Engineer: The target is a bacterial four-helix bundle protein: MSDFKKLDVWKKAYNLSLEVYKTTKNFPSDETFGLTSQIRRASVSISTNIAEGNGRIYSKEYIKFLSIARGSTMEVENLLMLSRDLGYINDETFIKLDKECRNIINMLYKLIKSVKKGNQNNNYIKEENFLIE

The starting design is an 82-residue minibinder: DEIIRFHARLEADIRHKKTGRIKRVVYDTDFPIKIFDDDGMDDDDISGVAKDIAYADFMQALDVDNFDVLDYEITNRTEPLR

Co-folded model of the target and the binder:
Amino acid sequence: MSDFKKLDVWKKAYNLSLEVYKTTKNFPSDETFGLTSQIRRASVSISTNIAEGNGRIYSKEYIKFLSIARGSTMEVENLLMLSRDLGYINDETFIKLDKECRNIINMLYKLIKSVKKGNQNNNYIKEENFLIE
Amino acid sequence: DEIIRFHARLEADIRHKKTGRIKRVVYDTDFPIKIFDDDGMDDDDISGVAKDIAYADFMQALDVDNFDVLDYEITNRTEPLR
């Protein structure tokens, strides 16, 4: 029911959105409905799509949601580059957040690739038996 | 580039949707993960994606029409492939 919260890629995506909100808090006020809004929306989309895909983990729709999340992460990376080039964030902040984006992009790639292959798995679920008195 | 083979054990409490009965299950799985030299992922990042893969693998094996997963724990360990 809340299984997406245990997903490590979700945790990383959620933390990235927190960092984006903190980082953009002091962007110029004329960006409130521009770059600030755009990057925040893209960052939230990452964890949102991971969570929504988890509800469809058994189907092709899971891969679709993970792919959308990966694309949204690339959008955040692009907007971070723009934010740095406009002087809104320094190089140190950019390098940190860009590394977080790249980690998420690579985690999503590996998860998508494995889910495609894992559709052919023959492993079995076993009950853990206890003596009942 | 490197391929790391993960061995994962998932232990879960599952609940039958109609009866409400809860049972504890174990699921063992193995899979390779390809690590690129410029991934930039540390060991914790790699372990995290391995756990997410194991969970997805378990959910595809589970009869999701009849069971809910209440909680789960995953332990994993690595072996280098030769």

How does it sit?

Analyst: The binder's second strand pairs with the target's tail around K126 and E128. Its helix lies against target L7, M107 and L111, and the intervening loop reaches target N106 and K110. These structures and binding effects are all computed estimates, which only experiments could confirm. Substitutions are always in the binder, and their contact partners are in the target. Each round builds on the template, the best design so far.

Engineer: First comes K34E/D39E. Strand residue K34 makes a backbone hydrogen bond to K110, while loop residue D39 bonds to N106 and salt-bridges K110. What happens?

Analyst: Predicted binding is stronger, and this becomes the template. E34 adds a salt bridge to K113, and E39 rests against N106 while still pairing with K110. Acidic side chains probably suit this lysine-rich patch, though neither substitution is isolated.

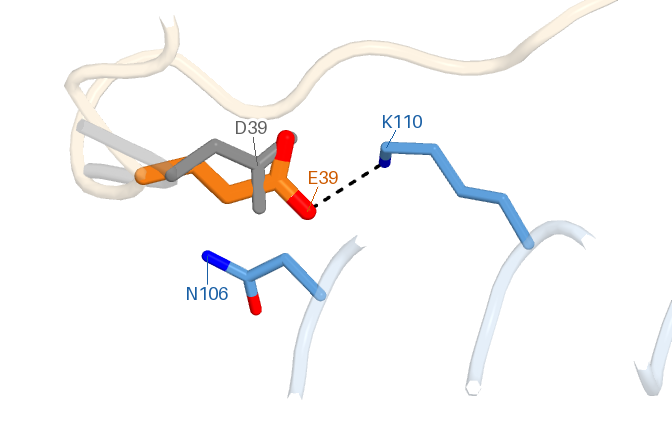
D39E beside target N106 and K110, with the old side chain gray, the new one orange and target residues blue. Dashes in these pictures mark polar contacts in a single prediction; the text counts only contacts that most of the models share.

Engineer: What about I53L/L62Y/V64N? Helix residue I53 touches L111 and S114; loop residues L62 and V64 touch I125 and Y58, respectively.

Analyst: Predicted binding is much weaker, so the template stays. The binder shifts, L53 loses S114 and Y62 leaves I125, while N64 still meets Y58. Side-chain shape may matter at 53, 62 or both.

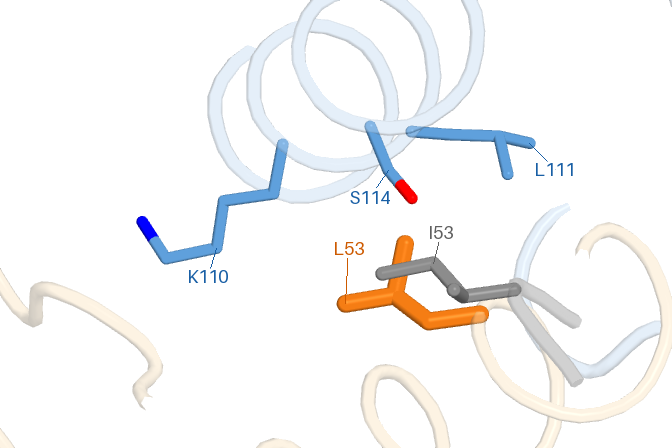
I53L with target K110, L111 and S114.

Engineer: And F36V/M59R? F36 in the loop grazes Y109 and K110, and M59 in the helix lies against I57.

Analyst: Predicted binding is about the same, and neither is kept. R59 bonds to the backbone of N54 and R56, but binder Y55 loses its packing against L7 and I57. Gains and losses may cancel.

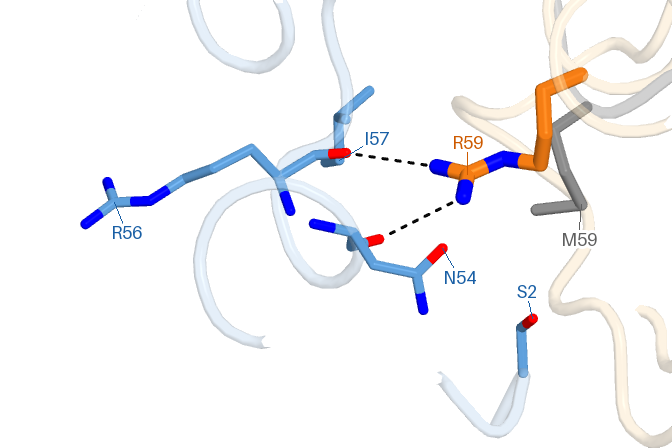
M59R with target S2, N54, R56 and I57.

Engineer: In D30P/A61K, strand residue D30 starts out brushing N121, and helix residue A61 sits against I125. How does that fare?

Analyst: It gives much weaker predicted binding and is dropped. K61 still reaches I125, but P30 has no stable partner and the binder shifts. Proline lacks a backbone amide hydrogen and may distort the strand that holds the target's tail.

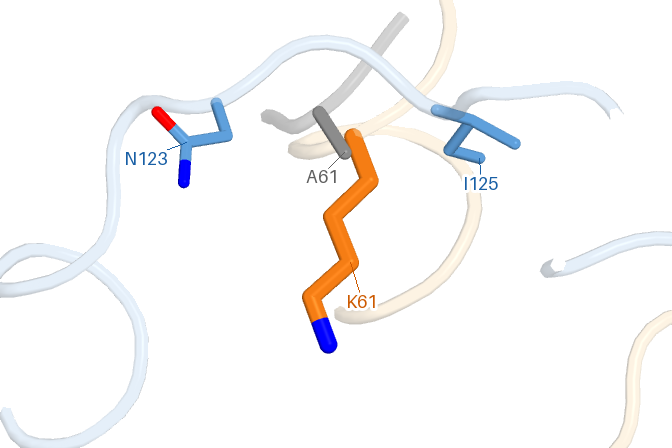
A61K with target N123 and I125.

Engineer: What does I35Y/D45E do? I35 on the strand leans on K110; D45 on the helix salt-bridges K12 and hydrogen-bonds to N103.

Analyst: Predicted binding weakens, so the template holds. E45 preserves both interactions, whereas Y35 only grazes K110. A poorly fitting aromatic ring is the likelier cause.

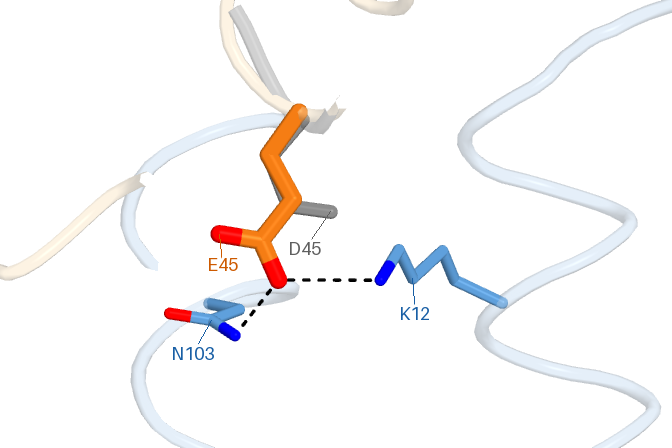
D45E with target K12 and N103.

Engineer: Next is E11D/F36G/L62A. E11 on the first strand lies near the like-charged E128, F36 brushes Y109 and K110, and L62 covers I125.

Analyst: Predicted binding is weaker, and these are discarded. None of the new residues holds a contact, the pose moves, and binder V25 also loses I125. Reduced hydrophobic cover on I125 plausibly outweighs any relief of charge repulsion.

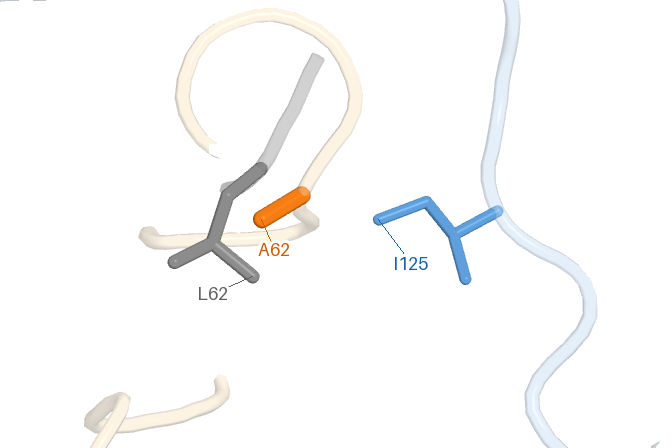
L62A with target I125.

Engineer: How about D45E/A61K/L70V? D45 engages K12 and N103, A61 meets I125, and L70 on the third strand has no consistent partner.

Analyst: There is little change in predicted binding, and the template stays. E45 keeps its partners, K61 adds hydrogen bonds to N121 and N123, and V70 grazes M1. D45E and A61K seem tolerated, which points toward I35Y and D30P in the earlier losses.

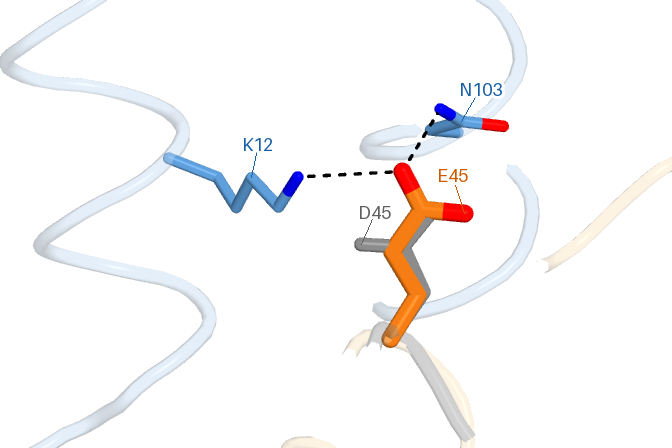
D45E beside target K12 and N103.

Engineer: And E39R/Y72L? E39 contacts N106 and K110, while third-strand Y72 holds K6 through packing and a backbone hydrogen bond.

Analyst: Predicted binding becomes far weaker, so neither carries forward. R39 loses both partners, and L72 scarcely reaches K6. Replacing a salt bridge with a positive charge near K110 is the likely problem.

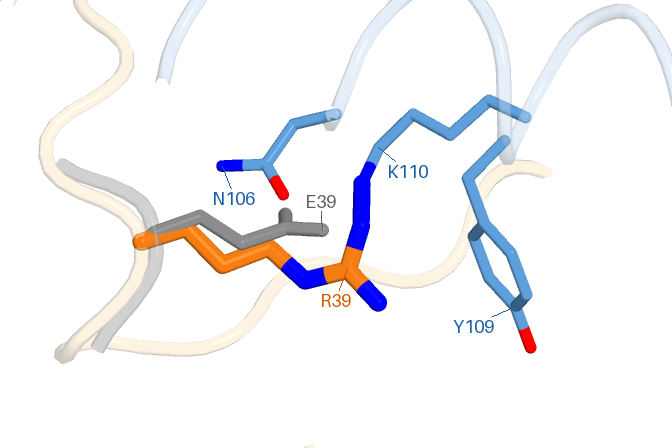
E39R with target N106, Y109 and K110.

Engineer: What follows from V25T/I53D? Strand residue V25 lies against I125 and E127, and I53 against L111 and S114.

Analyst: Much weaker predicted binding, and the pair is dropped. The binder cannot be placed reliably, so its new contacts are unknown. Burying a charge beside L111 would probably be costly, though T25 may contribute.

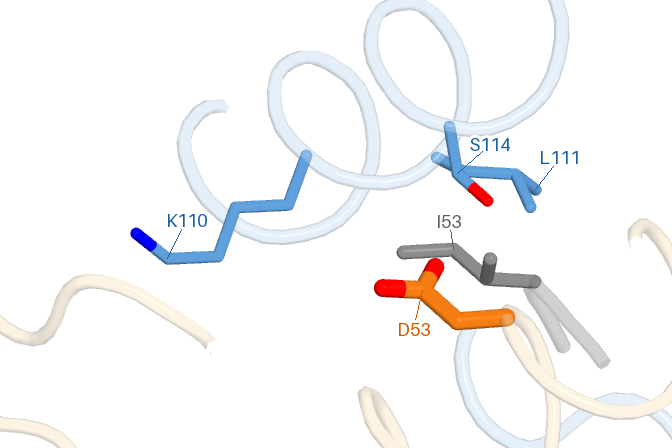
I53D with target K110, L111 and S114.

Engineer: Consider V26T/Y27F/M59K. On the strand, V26 pairs with the K126 backbone and touches E128, while Y27 contacts N123, Y124 and I125. M59 rests on I57.

Analyst: Predicted binding is stronger, and all three enter the template. T26 and F27 retain those contacts, while K59 salt-bridges D3 and bonds to the N54 backbone. Binder Y55 also bonds to D3, and binder D28 and D30 gain backbone bonds to the tail. This polar network may explain the gain, but no single substitution can take the credit.

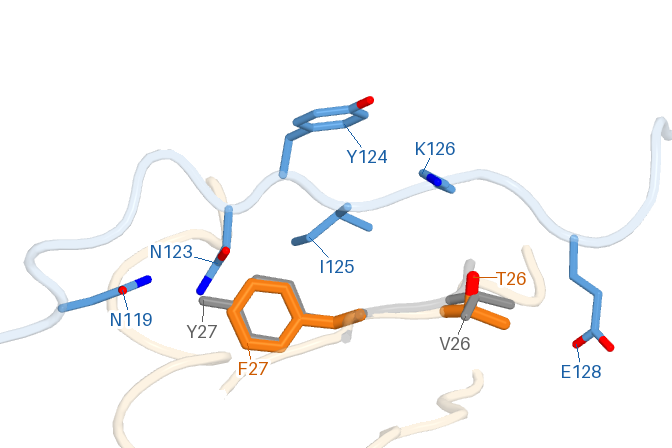
Y27F and V26T with target N119, N123, Y124, I125, K126 and E128.

Engineer: What about E39D/V64Y? E39 now contacts K99, N106 and K110, and V64 touches I57.

Analyst: Predicted binding is weaker, leaving the template in place. D39 keeps the K110 salt bridge but loses K99, Y64 finds no lasting contact, and binder K59 loses its bridge to D3. Glutamate's extra reach may help at 39, though the two effects are not separated.

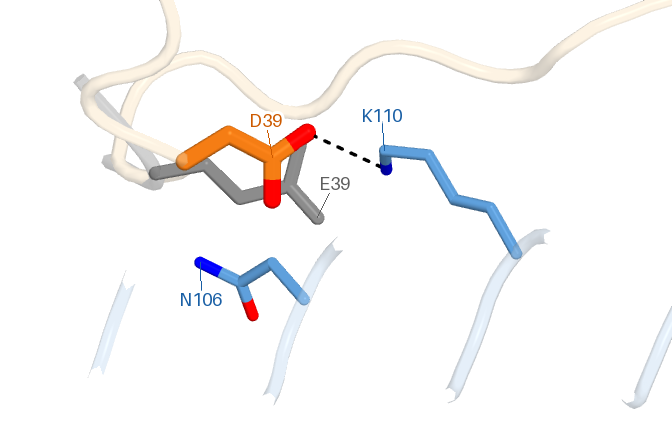
E39D with target N106 and K110.

Engineer: And D45E/D57Y? D45 pairs with K12 and N103, and helix residue D57 just reaches N119.

Analyst: Predicted binding hardly moves, so neither is adopted. Y57 bonds to the S114 backbone and lies against G118 and N119, while E45 keeps N103 but loses K12. These changes may offset each other.

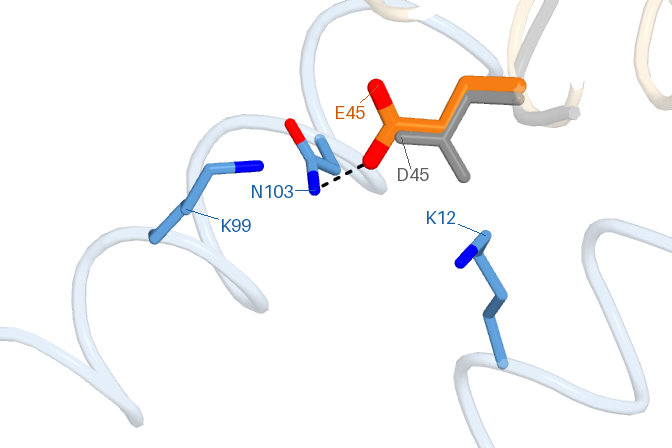
D45E with target K12, K99 and N103.

Engineer: How does R24H/V25F/Y72L compare? Strand residue R24 holds E128 by backbone pairing and a salt bridge, V25 touches I125 and E127, and Y72 contacts K6.

Analyst: Predicted binding is similar, and the template remains. H24 lets go, but F25 settles against I125, N129 and F130, perhaps compensating. L72 keeps its backbone bond to K6, and its tolerance here further implicates E39R in the earlier loss.

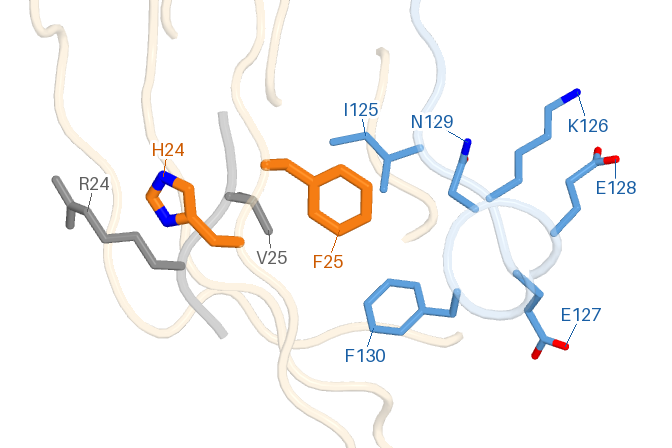
V25F and R24H with target I125 through F130.

Engineer: Now D52E/D57S. Helix residue D52 nestles against L7, D8 and L111 and bonds to the backbone of D8 and V9, despite D8's like charge. D57 brushes N119.

Analyst: Predicted binding is far weaker, and both are rejected. E52 keeps those hydrogen bonds and S57 has no stable contact, while binder F27, I33 and G40 lose contacts elsewhere. The local contacts do not explain so large a drop; the longer glutamate might strain the wider fit.

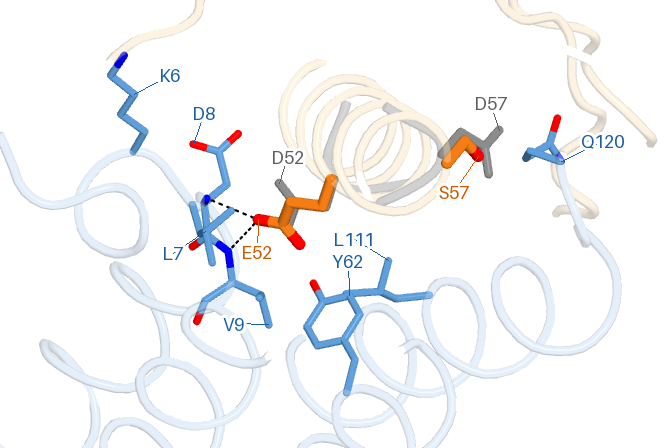
D52E and D57S with target K6, L7, D8, V9, Y62, L111 and Q120.

Engineer: What of D30P/I35V/D57Y? D30 makes a backbone bond to N121, I35 leans on K110, and D57 skims N119.

Analyst: The result is much weaker predicted binding, so the template stands. V35 keeps K110 and Y57 meets S114 and G118, but P30 lands on Y124 and I125, and binder T26 pairs with L131 in a shifted pose. Both designs containing P30 shift, suggesting that proline disturbs the strand's alignment with the tail.

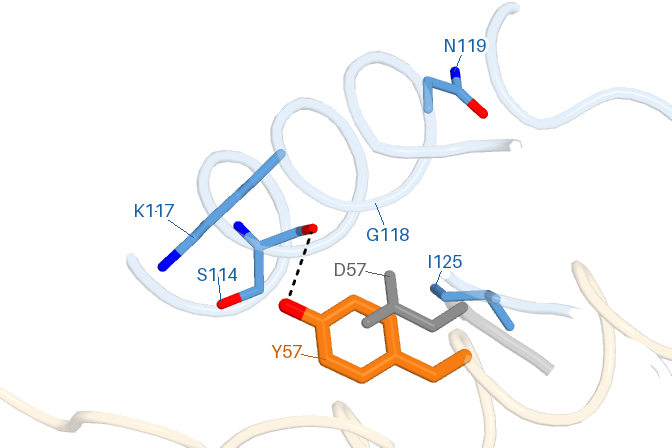
D57Y with target S114, K117, G118, N119 and I125.

Engineer: And F58M/V64K? Helix residue F58 touches I125, and V64 touches I57.

Analyst: Predicted binding is essentially unchanged, and neither is kept. Both new residues lack stable contacts, but binder V25, F27 and D28 make new ones along the tail, which may compensate.

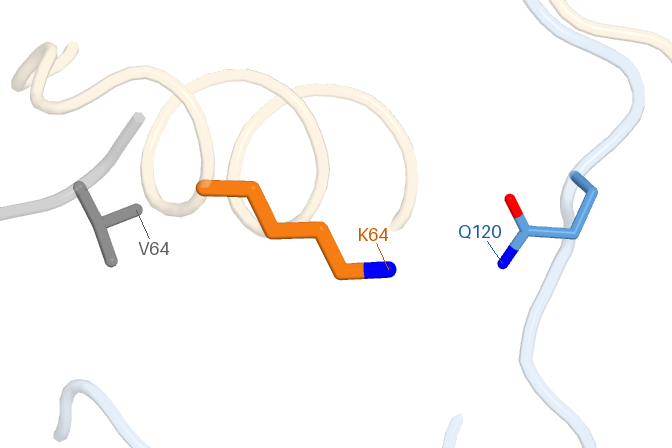
V64K near target Q120, with the old binder laid onto the new pose.

Engineer: Which design is best overall?

Analyst: The one carrying V26T/Y27F/K34E/D39E/M59K, from rounds one and ten, has stronger predicted binding than the start and a confidently modelled interface: DEIIRFHARLEADIRHKKTGRIKRVTFDTDFPIEIFDDEGMDDDDISGVAKDIAYADFKQALDVDNFDVLDYEITNRTEPLR

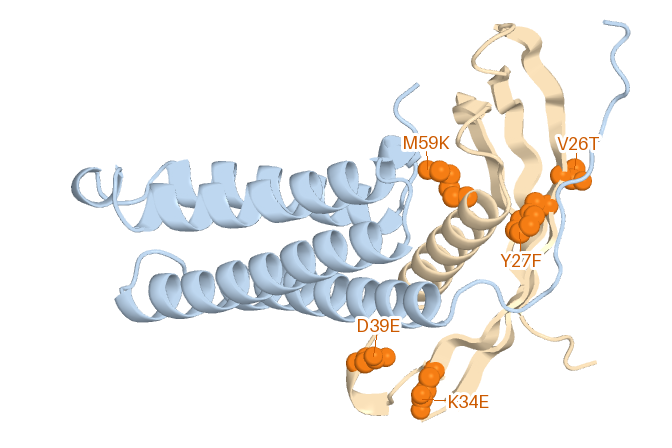
The whole final complex, with the target pale blue, the binder pale orange and side chains that differ from the start as orange spheres.

Engineer: What does this target want from a binder?

Analyst: The predictions favor a binder strand running along the target's tail through positions 24 to 30, with an aromatic at 27 and hydrophobic cover for target I125, including leucine at binder position 62. They favor glutamates at 34 and 39 facing target K113 and K110. On the binder's helix, they favor a short aspartate at 52 against the target backbone, isoleucine at 53 against target L111, and lysine at 59 near target D3. Either acidic residue seems acceptable at 45.

They disfavor proline at 30, a bulky ring at 35, positive charge at 39, a longer acid at 52 and negative charge at 53. Because every round combines substitutions, these preferences for individual positions remain inferences.